Tuning a minibinder against the DUF3227 domain-containing protein of Ignisphaera aggregans

Target sequence: MSEEFYKEFIELLDNVAPGYGYFINILVSKLGKSDLCIALEIFRKLYDDSMLSMLLKIVMKRNARLYDYLSKCLSK

Starting binder, 78 residues: NDEDSEESPEIKAFRHRLLLGQIRIITKLLEETDDYALLKDLVEHSLRSMPDDDPEVRRMAEELLRRVEAAERRHGGQ

The predicted pose of the binder on its target:
């Protein structure tokens, strides 16, 4: 389940910025698991709140179920 | 349909900032790790995939690739 949404997140990132999903996937893979919350946390450390807000807006518009899982990551 | 998925100014600006962040983090990793093959793969993949409408980011990525290749030469043969 979360592994499927992780792949969808990576694909969404690649769609928005070609090559970026590959980049994030490699970083997450160095941590030993394909985890949606880890990918989001990496994003949050790299960028500011306005970028996070824009990411969430894009995700909500394109894949509401993925947005729901990302929201659970943020509530931790 | 697909109207919102393409070419909005917001999406272009977001893509630009994503790619700048990617370059900045790979630059930082170059200073902190000796895994030059990985860093080269990341930069080359980005360049192969990069849209041609952002020459600033492309130029920065090309410069970063040169830096990674130089560091690789120093580590492996210098």
């Amino acid at each position: 389940m979360s592994e499927e949404f992780y792949k969808e997140f990576i694909e969404l990132l690649d769609n928005v910025a070609p090559g970026y999903g590959y980049f994030i996937n490699i970083l997450v893979s160095k941590l030993g698991k394909s985890d949606l919350c880890i990918a989001l946390e990496i994003f949050r450390k790299l960028y500011d709140d306005s970028m996070l807000s824009m990411l969430l807006k894009i995700v909500m518009k394109r894949n509401a179920r993925l947005y729901d899982y990302l929201s659970k990551c943020l509530s931790k | 349909n697909d109207e919102d998925s393409e070419e909005s100014p917001e999406i272009k600006a977001f893509r630009h900032r994503l790619l700048l962040g990617q370059i900045r983090i790979i630059t930082k990793l170059l200073e902190e790790t000796d895994d030059y093959a990985l860093l080269k793969d990341l930069v080359e993949h980005s360049l192969r995939s990069m849209p041609d409408d952002d020459p600033e980011v492309r130029r920065m990525a090309e410069e970063l690739l040169r830096r990674v290749e130089a560091a690789e030469r120093r580590h492996g043969g210098q």

The site is mostly helical. Target V16, A17, F43, Y47, M51, M54, L55 and I58 form a largely nonpolar surface that continues across Y20, Y22, F23 and I26, with charges at K30 and D48. The binder covers it with its first two helices. All structures and effects on binding here come from computed models of the complex, not from measurements.

1. The first variant combines L18I and L19I in helix 1. Binder L18 sits against target A17, Y20, F43, Y47 and M51, while L19 touches target A17. The pair is predicted to weaken binding greatly. I18 keeps the same neighbors, but I19 only grazes the alanine. Isoleucine branches close to the backbone, so it may fit less well or favor the helix less.

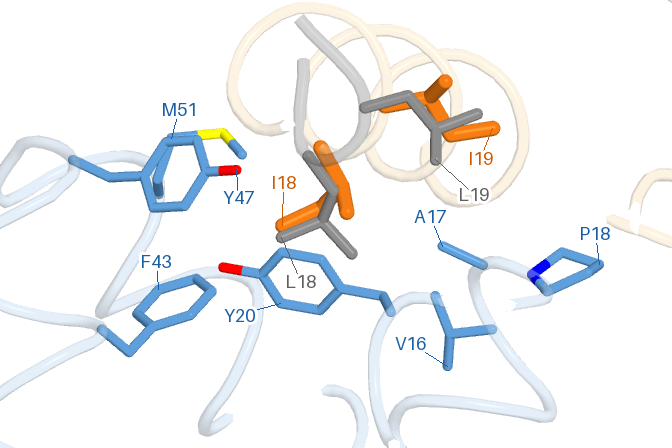
L18I and L19I near target A17, Y20, F43 and Y47, with old side chains gray, new ones orange and target residues blue. In every panel, a dashed line is a polar contact in that particular model; a bond that most other predictions lack is treated as absent in the text.

2. Next come R17M and L18E. Binder R17 forms a salt bridge with target D48, hydrogen bonds to S50 and touches M51, and L18 occupies the nonpolar patch. This variant ranks far worse, and the model cannot place the binder reliably. Burying a carboxylate at position 18 is a plausible cause, though the arginine is lost too.

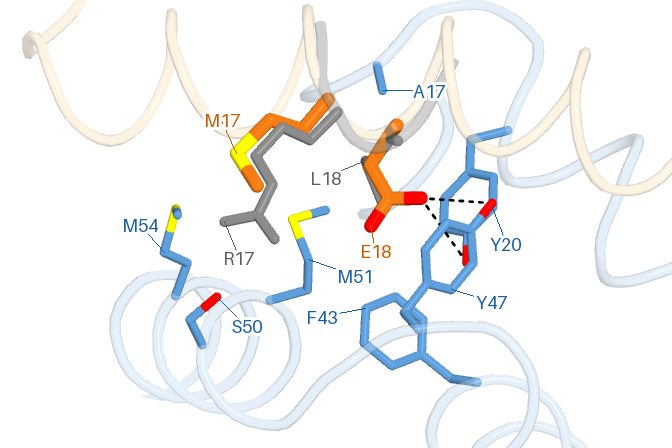
R17M and L18E with target Y20, F43, Y47, S50 and M51.

3. E10I replaces a helix 1 glutamate that pairs with target K57 and touches M54. R15Y replaces an arginine that contacts target A17 and hydrogen bonds to the V16 backbone. Together they are predicted to impair binding. Y15 reaches target A17 and P18, bonding to the latter's backbone, but the salt bridge disappears and binder L19 and P51 lose their contacts. The losses probably outweigh the gains.

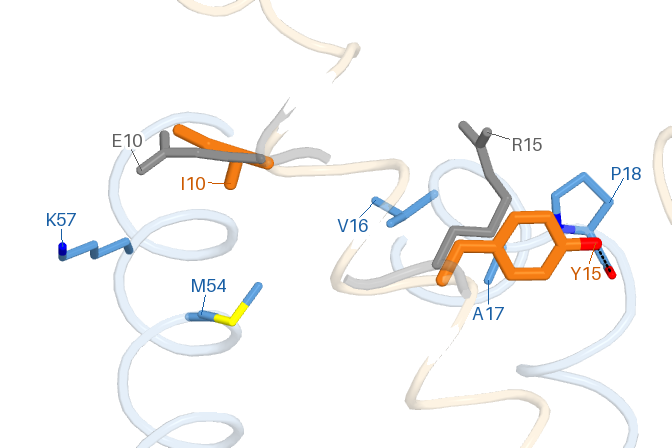
E10I and R15Y with target V16, A17, P18, M54 and K57.

4. E10R again changes the partner of target K57, and G21L enlarges a helix 1 residue that just brushes target Y47. The prediction is much weaker binding. L21 now rests on that tyrosine, while R10 has no salt bridge and hardly reaches target M54. Charge repulsion or crowding around the leucine could be responsible.

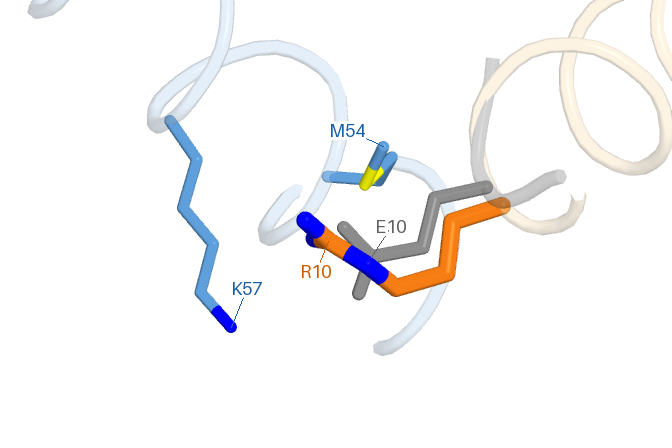
E10R beside target M54 and K57.

5. D4L changes an N-terminal loop residue with no stable contact, and L18F changes the leucine facing target F43 and Y47. The combination is predicted to be severely damaging. Yet contacts are added: L4 meets target K61, and F18 reaches target L13 while keeping its old neighbors. The ring may be too bulky for a space that suits leucine.

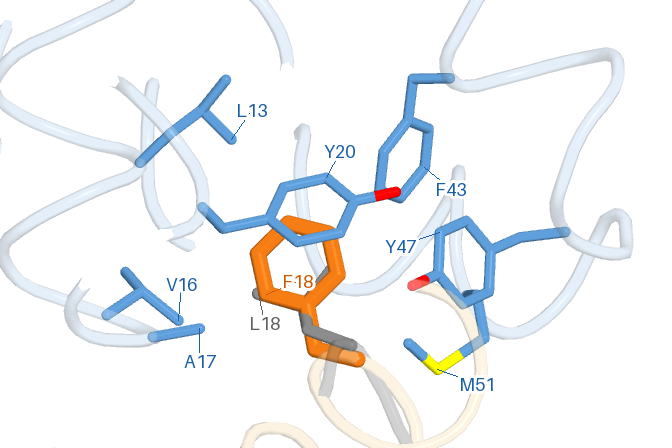
L18F among target L13, Y20, F43, Y47 and M51.

6. Q22E and I25K lie further along helix 1, where Q22 touches target Y20 and F23, and I25 touches target F23 and L46. This variant ranks better and becomes the baseline. Both new residues keep the same partners, so the contacts don't explain the gain. Lysine's long carbon chain may preserve the packing while its charge stays in water.

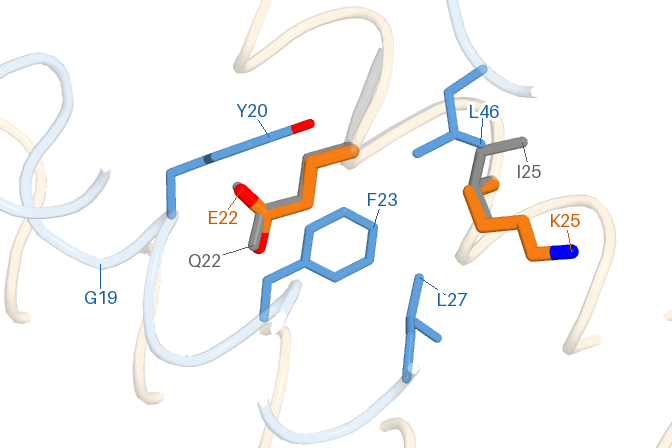
Q22E and I25K with target Y20, F23, L27 and L46.

7. D4F alters the unengaged loop position, and L19Y alters the leucine on target A17. The swaps are predicted to strengthen binding, and both join the baseline. Y19 keeps the alanine contact and adds a hydrogen bond to the target P18 backbone, whereas F4 only skims target R62. That makes tyrosine the likelier contributor, although it isn't tested alone.

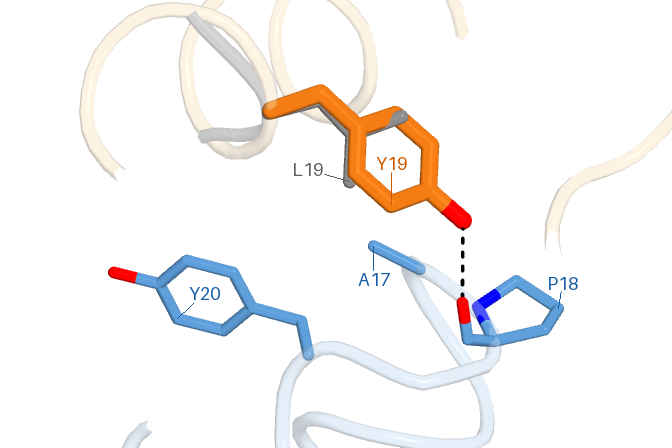
L19Y beside target A17, P18 and Y20.

8. E22M changes the residue on target Y20 and F23, and S49V changes a helix 2 serine on target P18. The ranking hardly moves, so the baseline stays. Both positions keep their partners, while binder H45 loses target G19. Extra hydrophobicity seems to buy little here.

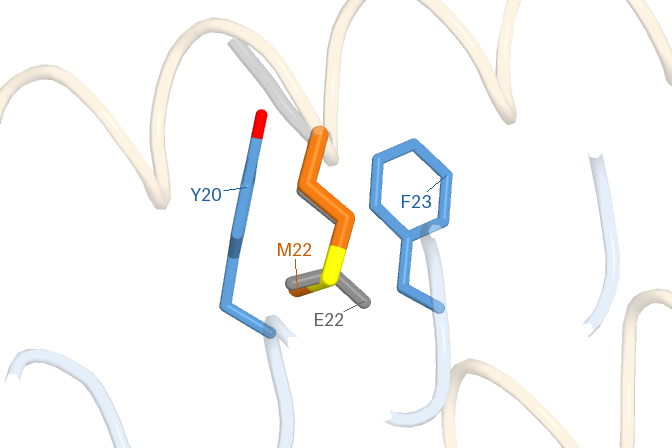
E22M against target Y20 and F23.

9. E6L, at a loop position grazing target R62, is paired with E22M on the same two target rings. Predicted binding is essentially unchanged, and neither swap is kept. L6 makes only glancing contact with target N15, V16 and R62, and binder F4 settles on target I58. These loop contacts may be too peripheral to matter.

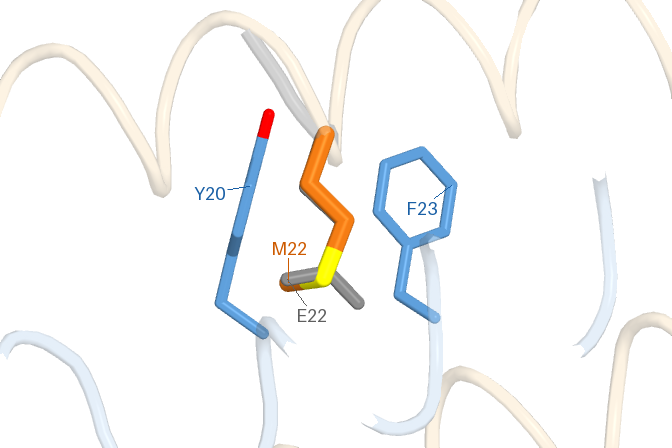
E22M with target Y20 and F23.

10. E3D and F4Y both sit in the N-terminal loop, where E3 has no lasting partner and F4 brushes target R62. They are predicted to be tolerated, without a gain to carry forward. Neither new residue holds on to the target, which suggests that this segment contributes little.

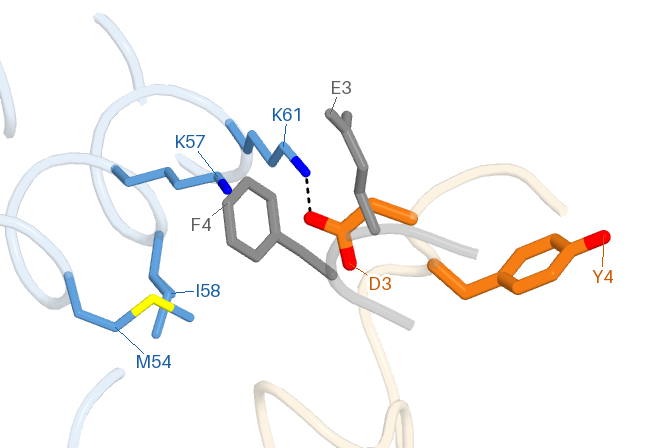
E3D and F4Y with target M54, K57, I58 and K61.

11. Y19E replaces the tyrosine at target A17 and P18, and L42A shortens a helix 2 leucine lying on target Y22, F23 and I26. The result ranks far below the baseline. E19 has no stable contact, A42 scarcely reaches the target, and binder R15 loses its hydrogen bond to target V16. Lost packing on both helices is the likely cause.

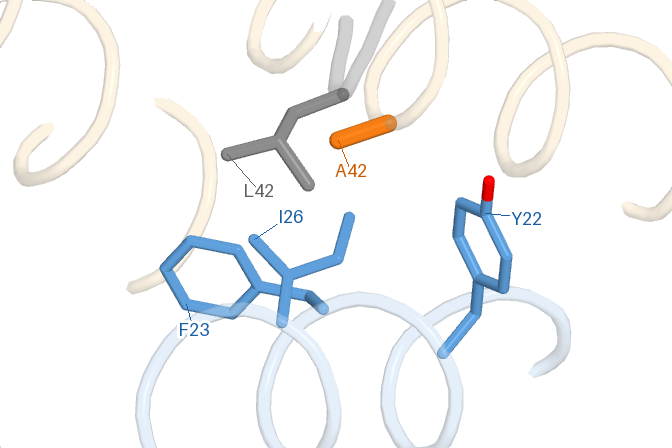
L42A facing target Y22, F23 and I26.

12. I11M changes a helix 1 contact with target I58, and D35E lengthens the loop residue paired with target K30. Predicted binding stays level, and the baseline stands. M11 adds target V16, and E35 keeps the salt bridge, perhaps because a flexible lysine can meet either acid.

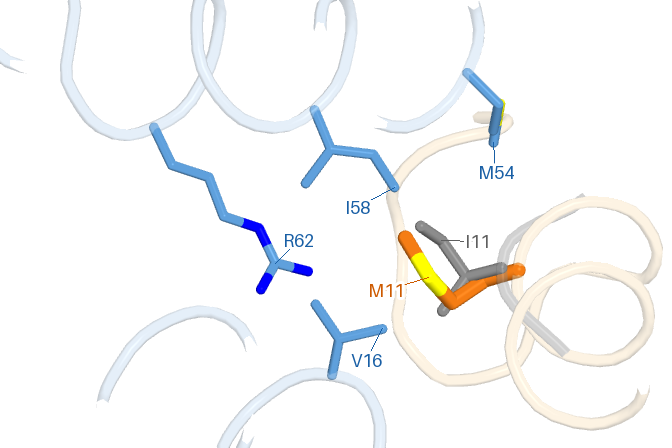
I11M near target V16, M54, I58 and R62.

13. I11M returns at target I58, now with L42I at the contact with target Y22, F23 and I26. This ranks about the same and is not adopted. M11 again reaches target V16, while I42 loses the tyrosine but holds target F23 and I26. A nonpolar side chain of leucine's size appears sufficient.

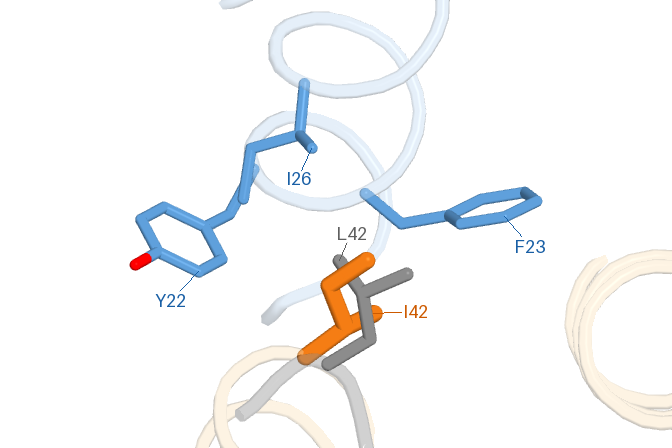
L42I facing target Y22, F23 and I26.

14. R17A trims the arginine that engages target D48, S50 and M51, and E22D shortens the glutamate on target Y20 and F23. The pair is predicted to impair binding sharply. A17 retains only target M51, while D22 keeps both rings. Losing a long, positive side chain may be costly, as may aspartate's poor helix propensity.

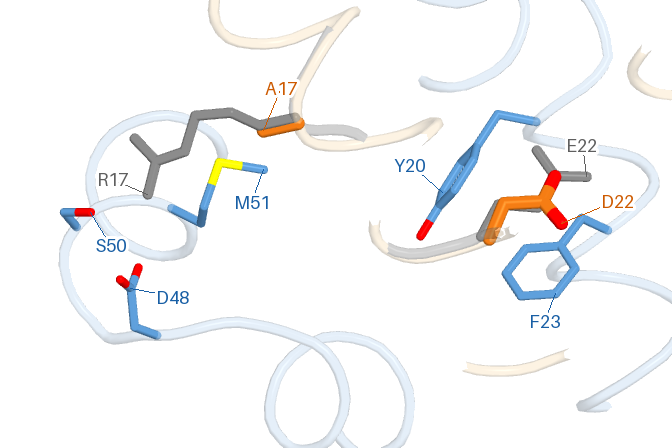
R17A and E22D with target Y20, F23, D48, S50 and M51.

15. R17K and E22M revisit those positions, starting from the same contacts. They are predicted to be tolerated, leaving the baseline in place. M22 keeps both rings, and K17 touches target M51 without the salt bridge or hydrogen bond. Those bonds therefore look dispensable, and the previous drop may instead reflect length or charge at 17, or aspartate at 22.

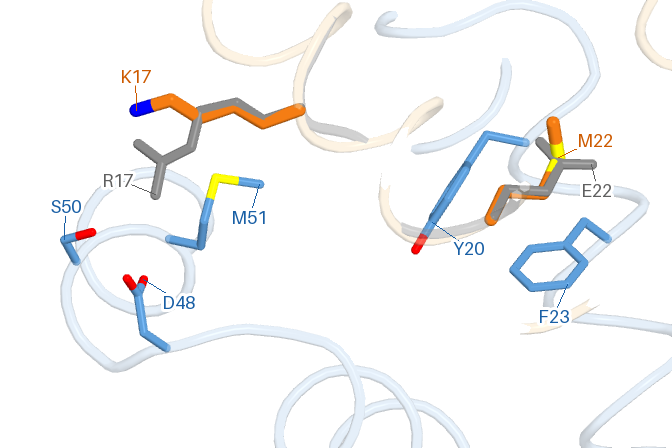
R17K and E22M with target Y20, F23, D48, S50 and M51.

16. L42K and S49D put charges into helix 2, where L42 covers target Y22, F23 and I26, and S49 meets target P18. This variant ranks much worse. K42 loses the tyrosine, as does the packing of binder D41, and target G19 touches D49 instead of binder H45. The likely cost is stripping water from charges against a mostly nonpolar surface.

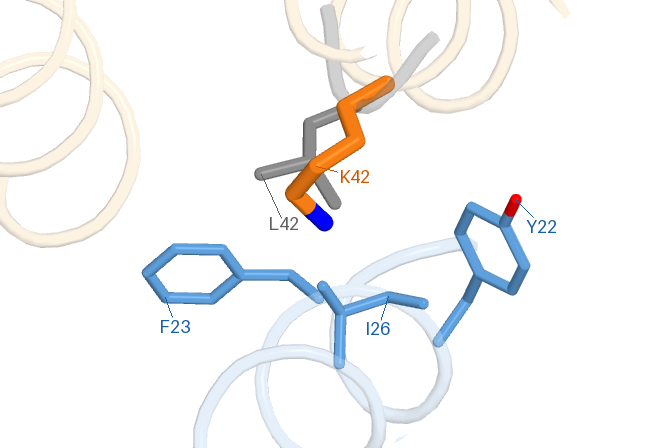
L42K facing target Y22, F23 and I26.

17. E7D changes a loop residue with no regular partner, and E22Q restores the original glutamine on target Y20 and F23. No real change in binding is predicted, so neither is kept. D7 stays free, Q22 keeps both rings, and binder F4 gains contacts with target I58 and R62. The neutral reversal hints that I25K matters more than Q22E in variant 6.

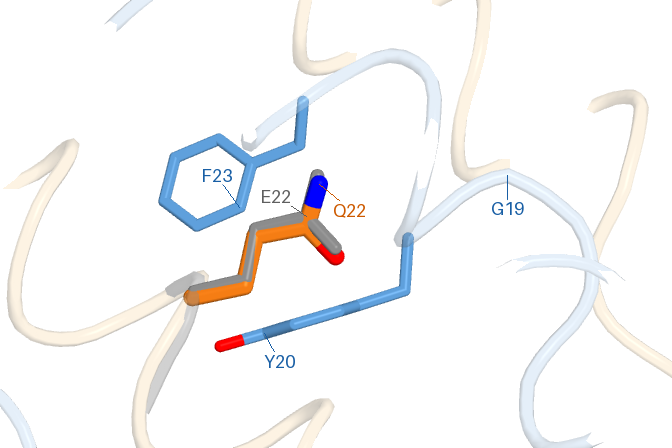
E22Q beside target G19, Y20 and F23.

The best design carries D4F, L19Y, Q22E and I25K. It ranks far better than the start, and its interface is modelled with confidence.

Final sequence: NDEFSEESPEIKAFRHRLYLGEIRKITKLLEETDDYALLKDLVEHSLRSMPDDDPEVRRMAEELLRRVEAAERRHGGQ

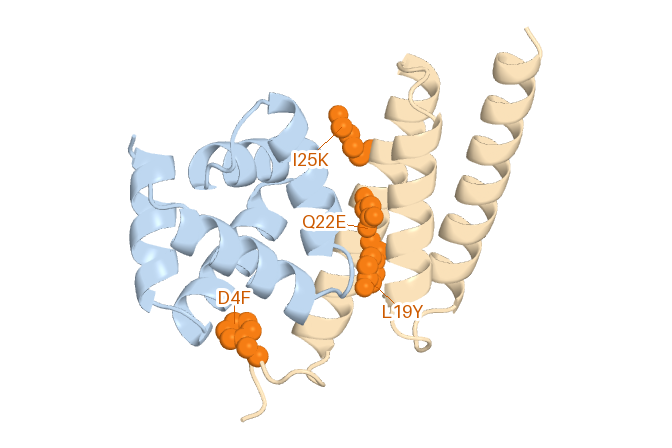
The final complex, with the target pale blue, the binder pale orange and side chains that differ from the start as orange spheres.

For this target, the predictions favor a nonpolar core on binder helix 1. F14, never varied, spans target V16, F43, M51, M54, L55 and I58, with isoleucine or methionine nearby at binder position 11. Leucine is preferred at 18, since every variant replacing it ranks far worse, though each carries a second swap. On helix 2, position 42 suits leucine or isoleucine against target F23 and I26.

Around that core, the models favor arginine or lysine at 17, tyrosine at 19 reaching the target P18 backbone, and lysine at 25 across target F23, L27 and L46. Binder R15 bonds to the target V16 backbone, and either acid at 35 pairs with target K30. Position 22 accepts glutamate, glutamine or methionine, and the N-terminal loop seems to offer little.

The changes to avoid, all judged from paired swaps, are charge at 18 or 42, a ring or early branching at 18, alanine at 17 or 42, and acids at 19 or 49. Aspartate at 22, leucine at 21, tyrosine at 15 and replacements for E10 also deserve caution, as each appears only in variants predicted to bind more weakly.